The target is a DUF4363 family protein from Bacillaceae. Its site is a helical surface where acidic side chains mix with polar and hydrophobic ones, and the binder is a 123-residue nanobody.

Target sequence: MAKRSLFFVLMILLSGCTTKIGEDVFITQVDELELALDQQDWNQITHYAEELKTVYQDEKWKIQLIGDEGEYEGLLESINKLIAATKEKDIKNVRMELASTKTLIEDIYSL

Starting nanobody: EVQLVESGGGVVQPGGSLRLSCAASGFTISTYNMYWYRQAAGIERELIASINTDGGTLRVDSVKGRFTISRDNSENTMYLQMNSLRAEDTGLYYCTARLAPEFRVPGARFLYWGQGTLVTVSS

Predicted complex (target, then binder):
Amino acid sequence: MAKRSLFFVLMILLSGCTTKIGEDVFITQVDELELALDQQDWNQITHYAEELKTVYQDEKWKIQLIGDEGEYEGLLESINKLIAATKEKDIKNVRMELASTKTLIEDIYSL
Amino acid sequence: EVQLVESGGGVVQPGGSLRLSCAASGFTISTYNMYWYRQAAGIERELIASINTDGGTLRVDSVKGRFTISRDNSENTMYLQMNSLRAEDTGLYYCTARLAPEFRVPGARFLYWGQGTLVTVSS
């Protein structure tokens, strides 16, 4: 009887590829926001932070499948704090919350 | 086949110039924000320049005044003009396309990566 081990390996690889693609969607948004902070254009900074929340909402159903409740709710909380900091033009707090957001993204996708 | 393909990398002396191209096939770049990343040996990949769908650009401070990012939607291509090259500019240069939020629909692919083109600046 033929083993289905190649099929199981293929399924694992496909799951890993999907997880990596989802992480890259977030990380490239974080990269763009970091670059915008160097320009100190607060309209762009706020816009890119709000886009990060849109990315979260688009990816939430996938995150709920691979992460635990504390991780994805913590990510949303961090993104909301980030957005609030951009509206106050608090660059120190924006950089701090962005670092926390990046860590949470990496933790969620680190299976 | 859907892909981004970089070209224009090579070996140049310090102070030289190169122009990188990032050509898309299988999709149109008009609705995508476009990016150049650089990766030197032993270092994490870094975003160095971006251009959005409206033509607005960002660049890291280390390349301001030396690198210019541009796009030509009619040729489905993004460019990076690199002038006054330095040894620290040596690395693998990747292009990336991210679907702008206003164009995201179910089933649309949000993110493409190129394979990279090597730039070597050596004396």

All structures and effects on binding described here are computed, with no experimental measurement behind them. Numbering is sequential along each chain, and edits always refer to the binder.

## Trial 1

Problem: How does L111Y, in CDR3, compare with the start?

Solution: It underperforms in silico. The leucine rests against target D24, V25 and T28, while the variant has no reliable pose. A bulky ring may fit poorly here.

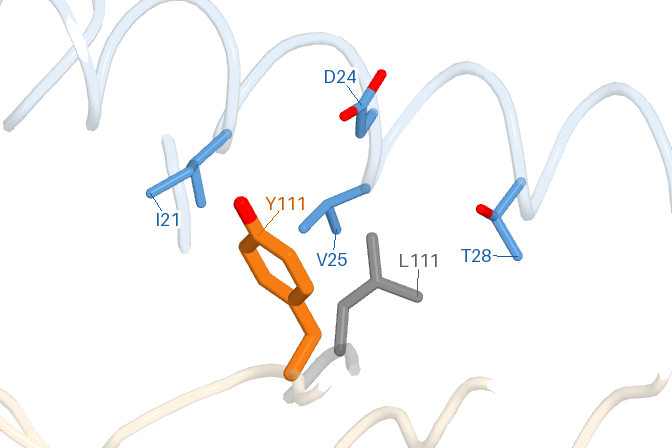
L111Y, with the old side chain gray, the new one orange, and target I21, D24, V25 and T28 blue. Each close-up shows one of several predicted models, with close polar atoms joined by dashes; a bond that most other predictions lack is treated as absent in the text.

## Trial 2

Problem: What does L58Y do in CDR2?

Solution: This edit also underperforms the start in silico. Leucine lies against target L35, A36, Q44 and Y48. Tyrosine may crowd that patch, though its pose is too uncertain to tell.

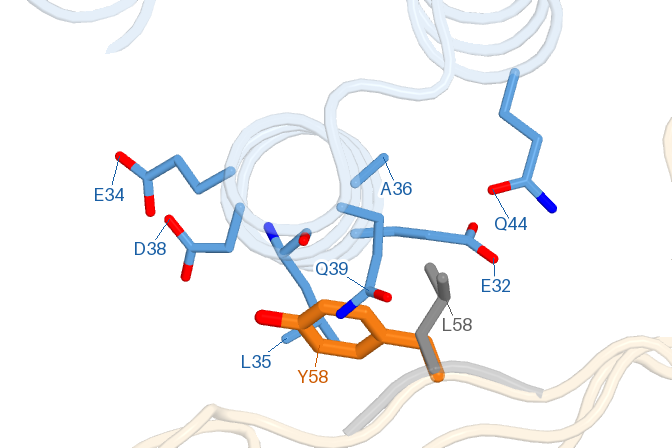
L58Y laid onto the earlier pose, near target L35, A36, Q39 and Q44.

## Trial 3

Problem: How does P101L in CDR3 fare?

Solution: It outperforms the start in silico and is kept. Proline touches only target E51, whereas leucine also reaches T54 and V55, probably burying more nonpolar surface.

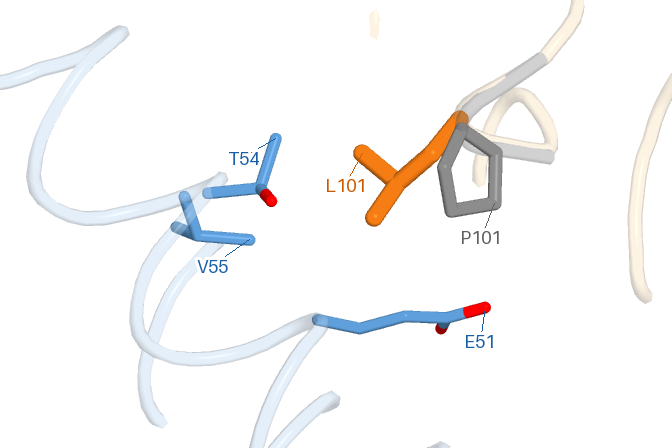
P101L beside target E51, T54 and V55.

## Trial 4

Problem: What follows from removing a CDR3 charge with R104L?

Solution: The variant outperforms the best design so far in silico and replaces it. A salt bridge with target D58 gives way to packing on that residue, and binder Y37 loses contact with target T28. These contacts do not readily explain the gain.

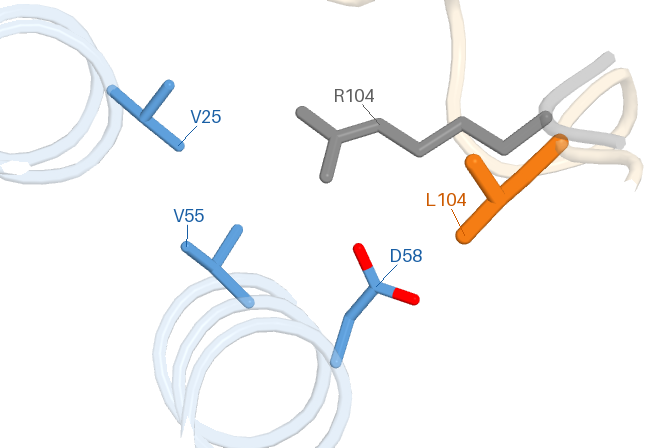
R104L near target V25, V55 and D58.

## Trial 5

Problem: What is the effect of Y35L in CDR1?

Solution: In silico it outperforms the best design so far, which now becomes Y35L/P101L/R104L. Leucine still lies against target E32 but gives up tyrosine's hydrogen bond to it. Binder Y37 and L58 gain packing on target T28 and Q44 respectively, and the backbone of binder L101 hydrogen-bonds to target E51, although binder L104 leaves target D58. The smaller side chain may let its neighbours settle closer.

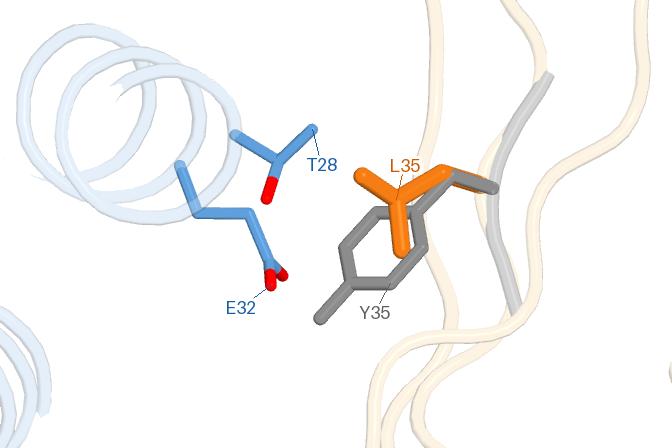
Y35L beside target T28 and E32.

## Trial 6

Problem: Does R109Q in CDR3 change anything?

Solution: It roughly ties with the best design so far in silico and is not kept. Neither side chain contacts the target steadily, which probably explains the tie.

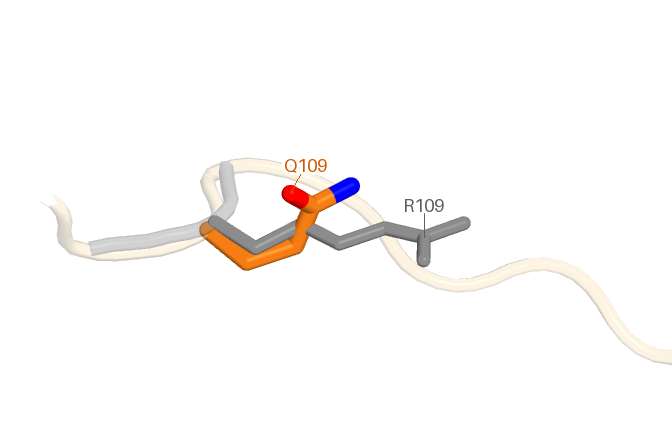
R109Q, with no target residue close enough to draw.

## Trial 7

Problem: How does neutralizing a CDR3 acid with E102Q turn out?

Solution: The result is about level in silico, so the glutamate stays. It sits near the like-charged target E51, which glutamine only grazes. Removing that apparent repulsion brings no clear predicted benefit.

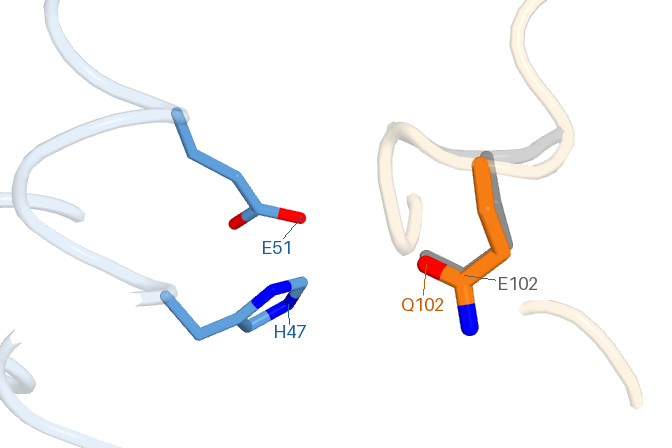
E102Q near target H47 and E51.

## Trial 8

Problem: What about a shorter side chain, with E102S?

Solution: It too about matches the best design so far in silico and is set aside. Serine makes no lasting target contact. Both replacements suggest that the charge near target E51 costs little.

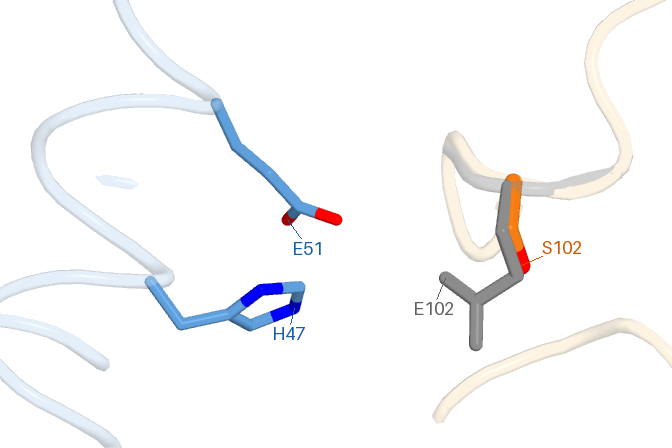
E102S near target H47 and E51.

## Trial 9

Problem: How does L58Y behave when added to Y35L/P101L/R104L?

Solution: It underperforms by a wide margin in silico. Leucine nestles against target L35, A36, Q39 and Q44, and tyrosine again yields no trustworthy pose. The ring is plausibly too large for this spot.

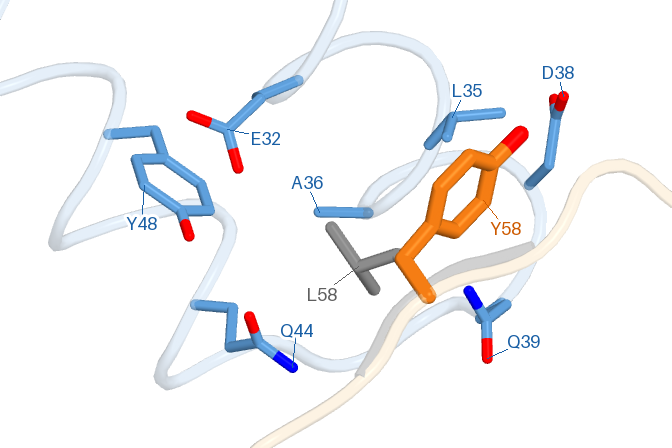
L58Y laid onto the earlier pose, near target L35, A36, Q39, Q44 and Y48.

## Trial 10

Problem: What happens with R98S in CDR3?

Solution: The variant underperforms in silico and is dropped. Arginine lies along target T28 and Q29, hydrogen-bonds to Q29, and forms salt bridges with E32 and E51. Serine merely brushes target V25, apparently lacking the reach and charge this acidic stretch suits.

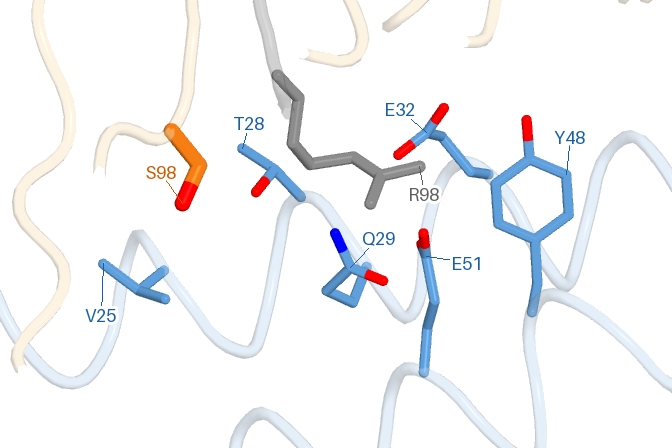
R98S among target V25, T28, Q29, E32 and E51.

## Trial 11

Problem: How does the pair L58N/L111D fare?

Solution: In silico, it falls far short, underperforming the best design so far. One leucine covers target L35, A36, Q39 and Q44, the other target D24, V25 and T28. The variant cannot be placed reliably. Lost hydrophobic packing and an acid near target D24 could both matter, but this trial cannot separate them.

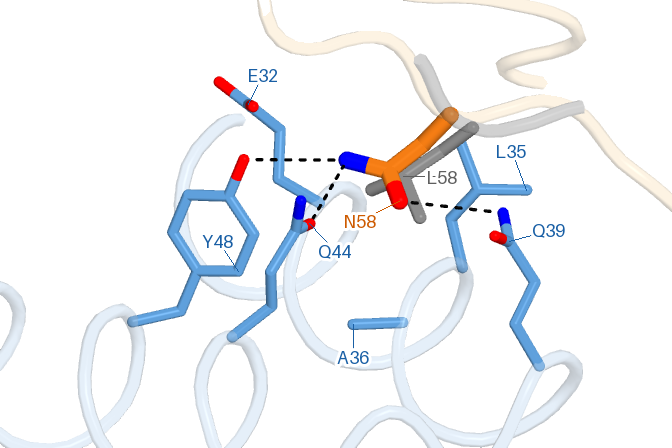
L58N near target L35, A36, Q39 and Q44.

## Trial 12

Problem: What does R59Y/R98G do across CDR2 and CDR3?

Solution: It underperforms heavily in silico. Glycine loses all of arginine's contacts, including the salt bridges to target E32 and E51. Binder position 59 goes from skimming target L35 and Q39 to a backbone hydrogen bond with Q39. The pose shifts, making new hydrogen bonds elsewhere but breaking the salt bridge from binder R45 to target D24. Trial 10 suggests that losing R98 contributes, though R59Y's share is unknown.

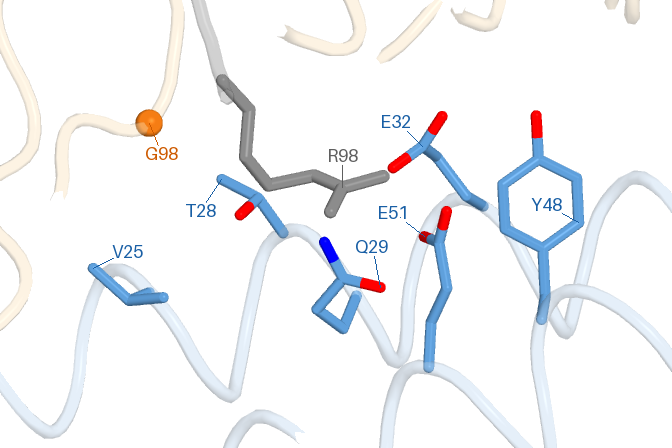
R98G among target T28, Q29, E32 and E51.

## Trial 13

Problem: How does leucine's isomer do, in L58I?

Solution: Isoleucine underperforms in silico, so leucine stays. Of the contacts with target L35, A36, Q39 and Q44, only L35 remains. Branching nearer the backbone seems to cover less of this patch, despite similar hydrophobicity.

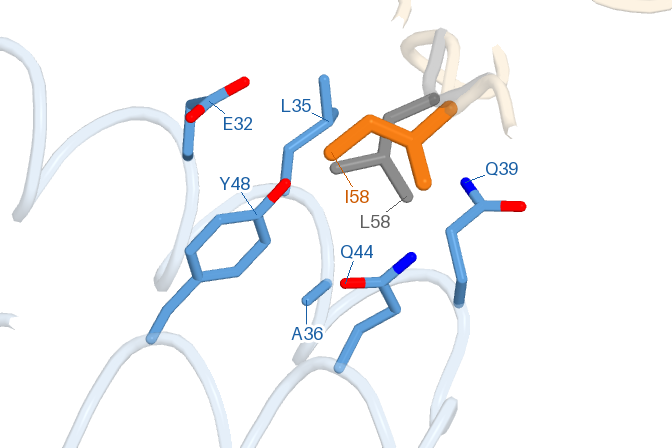
L58I beside target L35, A36, Q39 and Q44.

## Trial 14

Problem: What comes of adding a charge to CDR2 with S50K?

Solution: It underperforms the best design so far in silico. Serine hydrogen-bonds to target E32. Lysine forms a salt bridge there, lies against target E32 and L35, and hydrogen-bonds to Y48. However, binder L58 loses target Q44, and binder L101 loses its backbone bond to target E51. Fitting in the long side chain may cost more than its contacts return.

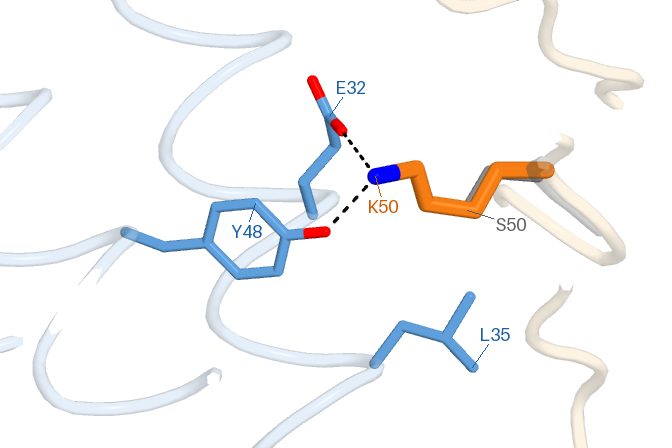
S50K beside target E32, L35 and Y48.

## Trial 15

Problem: How does L111F compare with the best design so far?

Solution: It underperforms in silico and is discarded. Phenylalanine touches target D24, V25 and T28, just as leucine does. Binder L58 gains target E32, but binder R98 loses packing on target T28 and its hydrogen bond to Q29, and binder L101 loses its backbone bond to target E51. As with tyrosine, the ring may be too bulky.

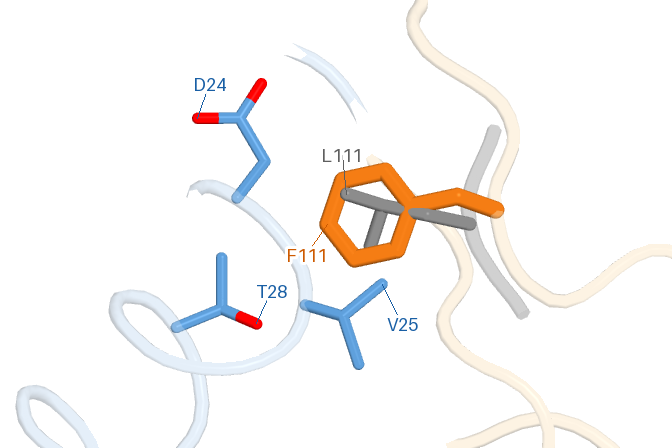
L111F beside target D24, V25 and T28.

## Trial 16

Problem: What is the result of R109Q/F110L in CDR3?

Solution: The pair outperforms the best design so far in silico, and both edits are kept. Glutamine grazes target I21, where arginine had no steady partner. Leucine retains phenylalanine's contact with target V25 but not D58. Among other shifts, binder R98 gains target V25 and trades its hydrogen bond to Q29 for one to the T28 backbone, while binder L111 leaves target V25. Since R109Q alone is neutral, F110L probably matters more, though it is not tested alone.

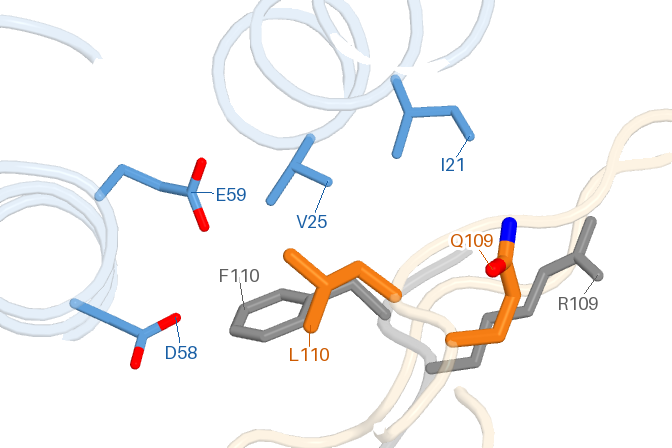
R109Q/F110L near target I21, V25, D58 and E59.

## Trial 17

Problem: How does L58N fare as a single edit on this design?

Solution: It underperforms in silico and is not adopted. Leucine spans target E32, L35, A36 and Q44, while asparagine holds only L35. Contacts of binder R98 and L111 also rearrange. A smaller, polar side chain appears to cover this patch poorly.

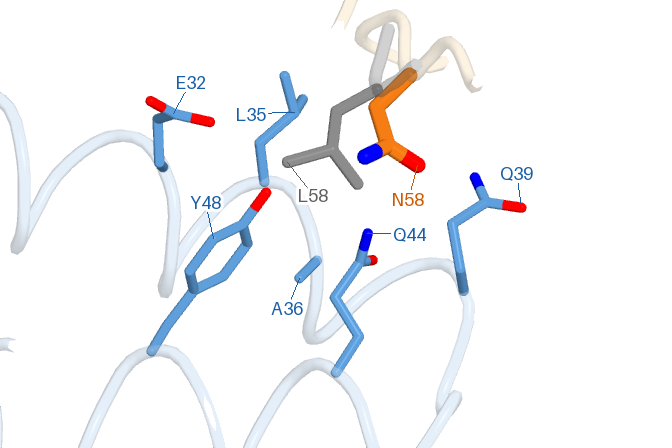
L58N beside target E32, L35, A36 and Q44.

## The overall best design

The best design carries Y35L/P101L/R104L/R109Q/F110L. It far outperforms the start in silico, and its interface is predicted with confidence.

Final sequence: EVQLVESGGGVVQPGGSLRLSCAASGFTISTYNMLWYRQAAGIERELIASINTDGGTLRVDSVKGRFTISRDNSENTMYLQMNSLRAEDTGLYYCTARLALEFLVPGAQLLYWGQGTLVTVSS

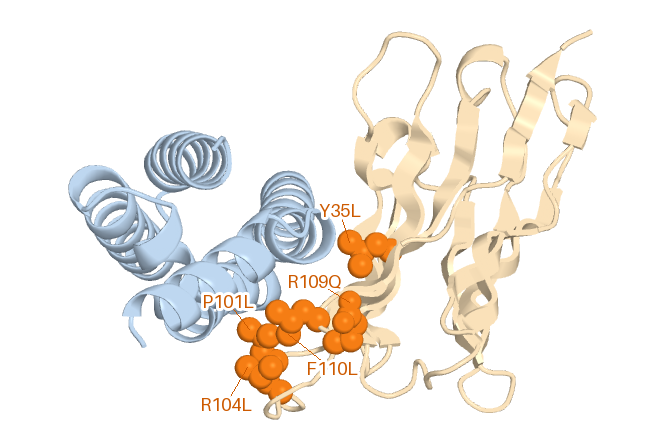
The final complex, with the target pale blue, the binder pale orange and side chains that differ from the start as orange spheres.

## What this target wants

The predictions favor leucine at binder position 58, against target L35, A36 and Q44, and arginine at 98, lying along target T28 and Q29 and pairing with E32. They also favor leucine at binder 101, against target E51, T54 and V55, and at binder 35, 104, 111 and probably 110. Acidic as the site is, moderate aliphatic side chains seem to suit much of it.

In the model, polar contacts complete the interface: binder Y37 meets target D31, binder S50 meets target E32, and binder R45 and W113 meet target D24. Of these, only S50 is tested. Binder positions 102 and 109 tolerate the neutral replacements tried.

The predictions argue against aromatic rings at binder 58 or 111, isoleucine or asparagine at 58, a short side chain at 98, and lysine at 50, even though it adds a salt bridge.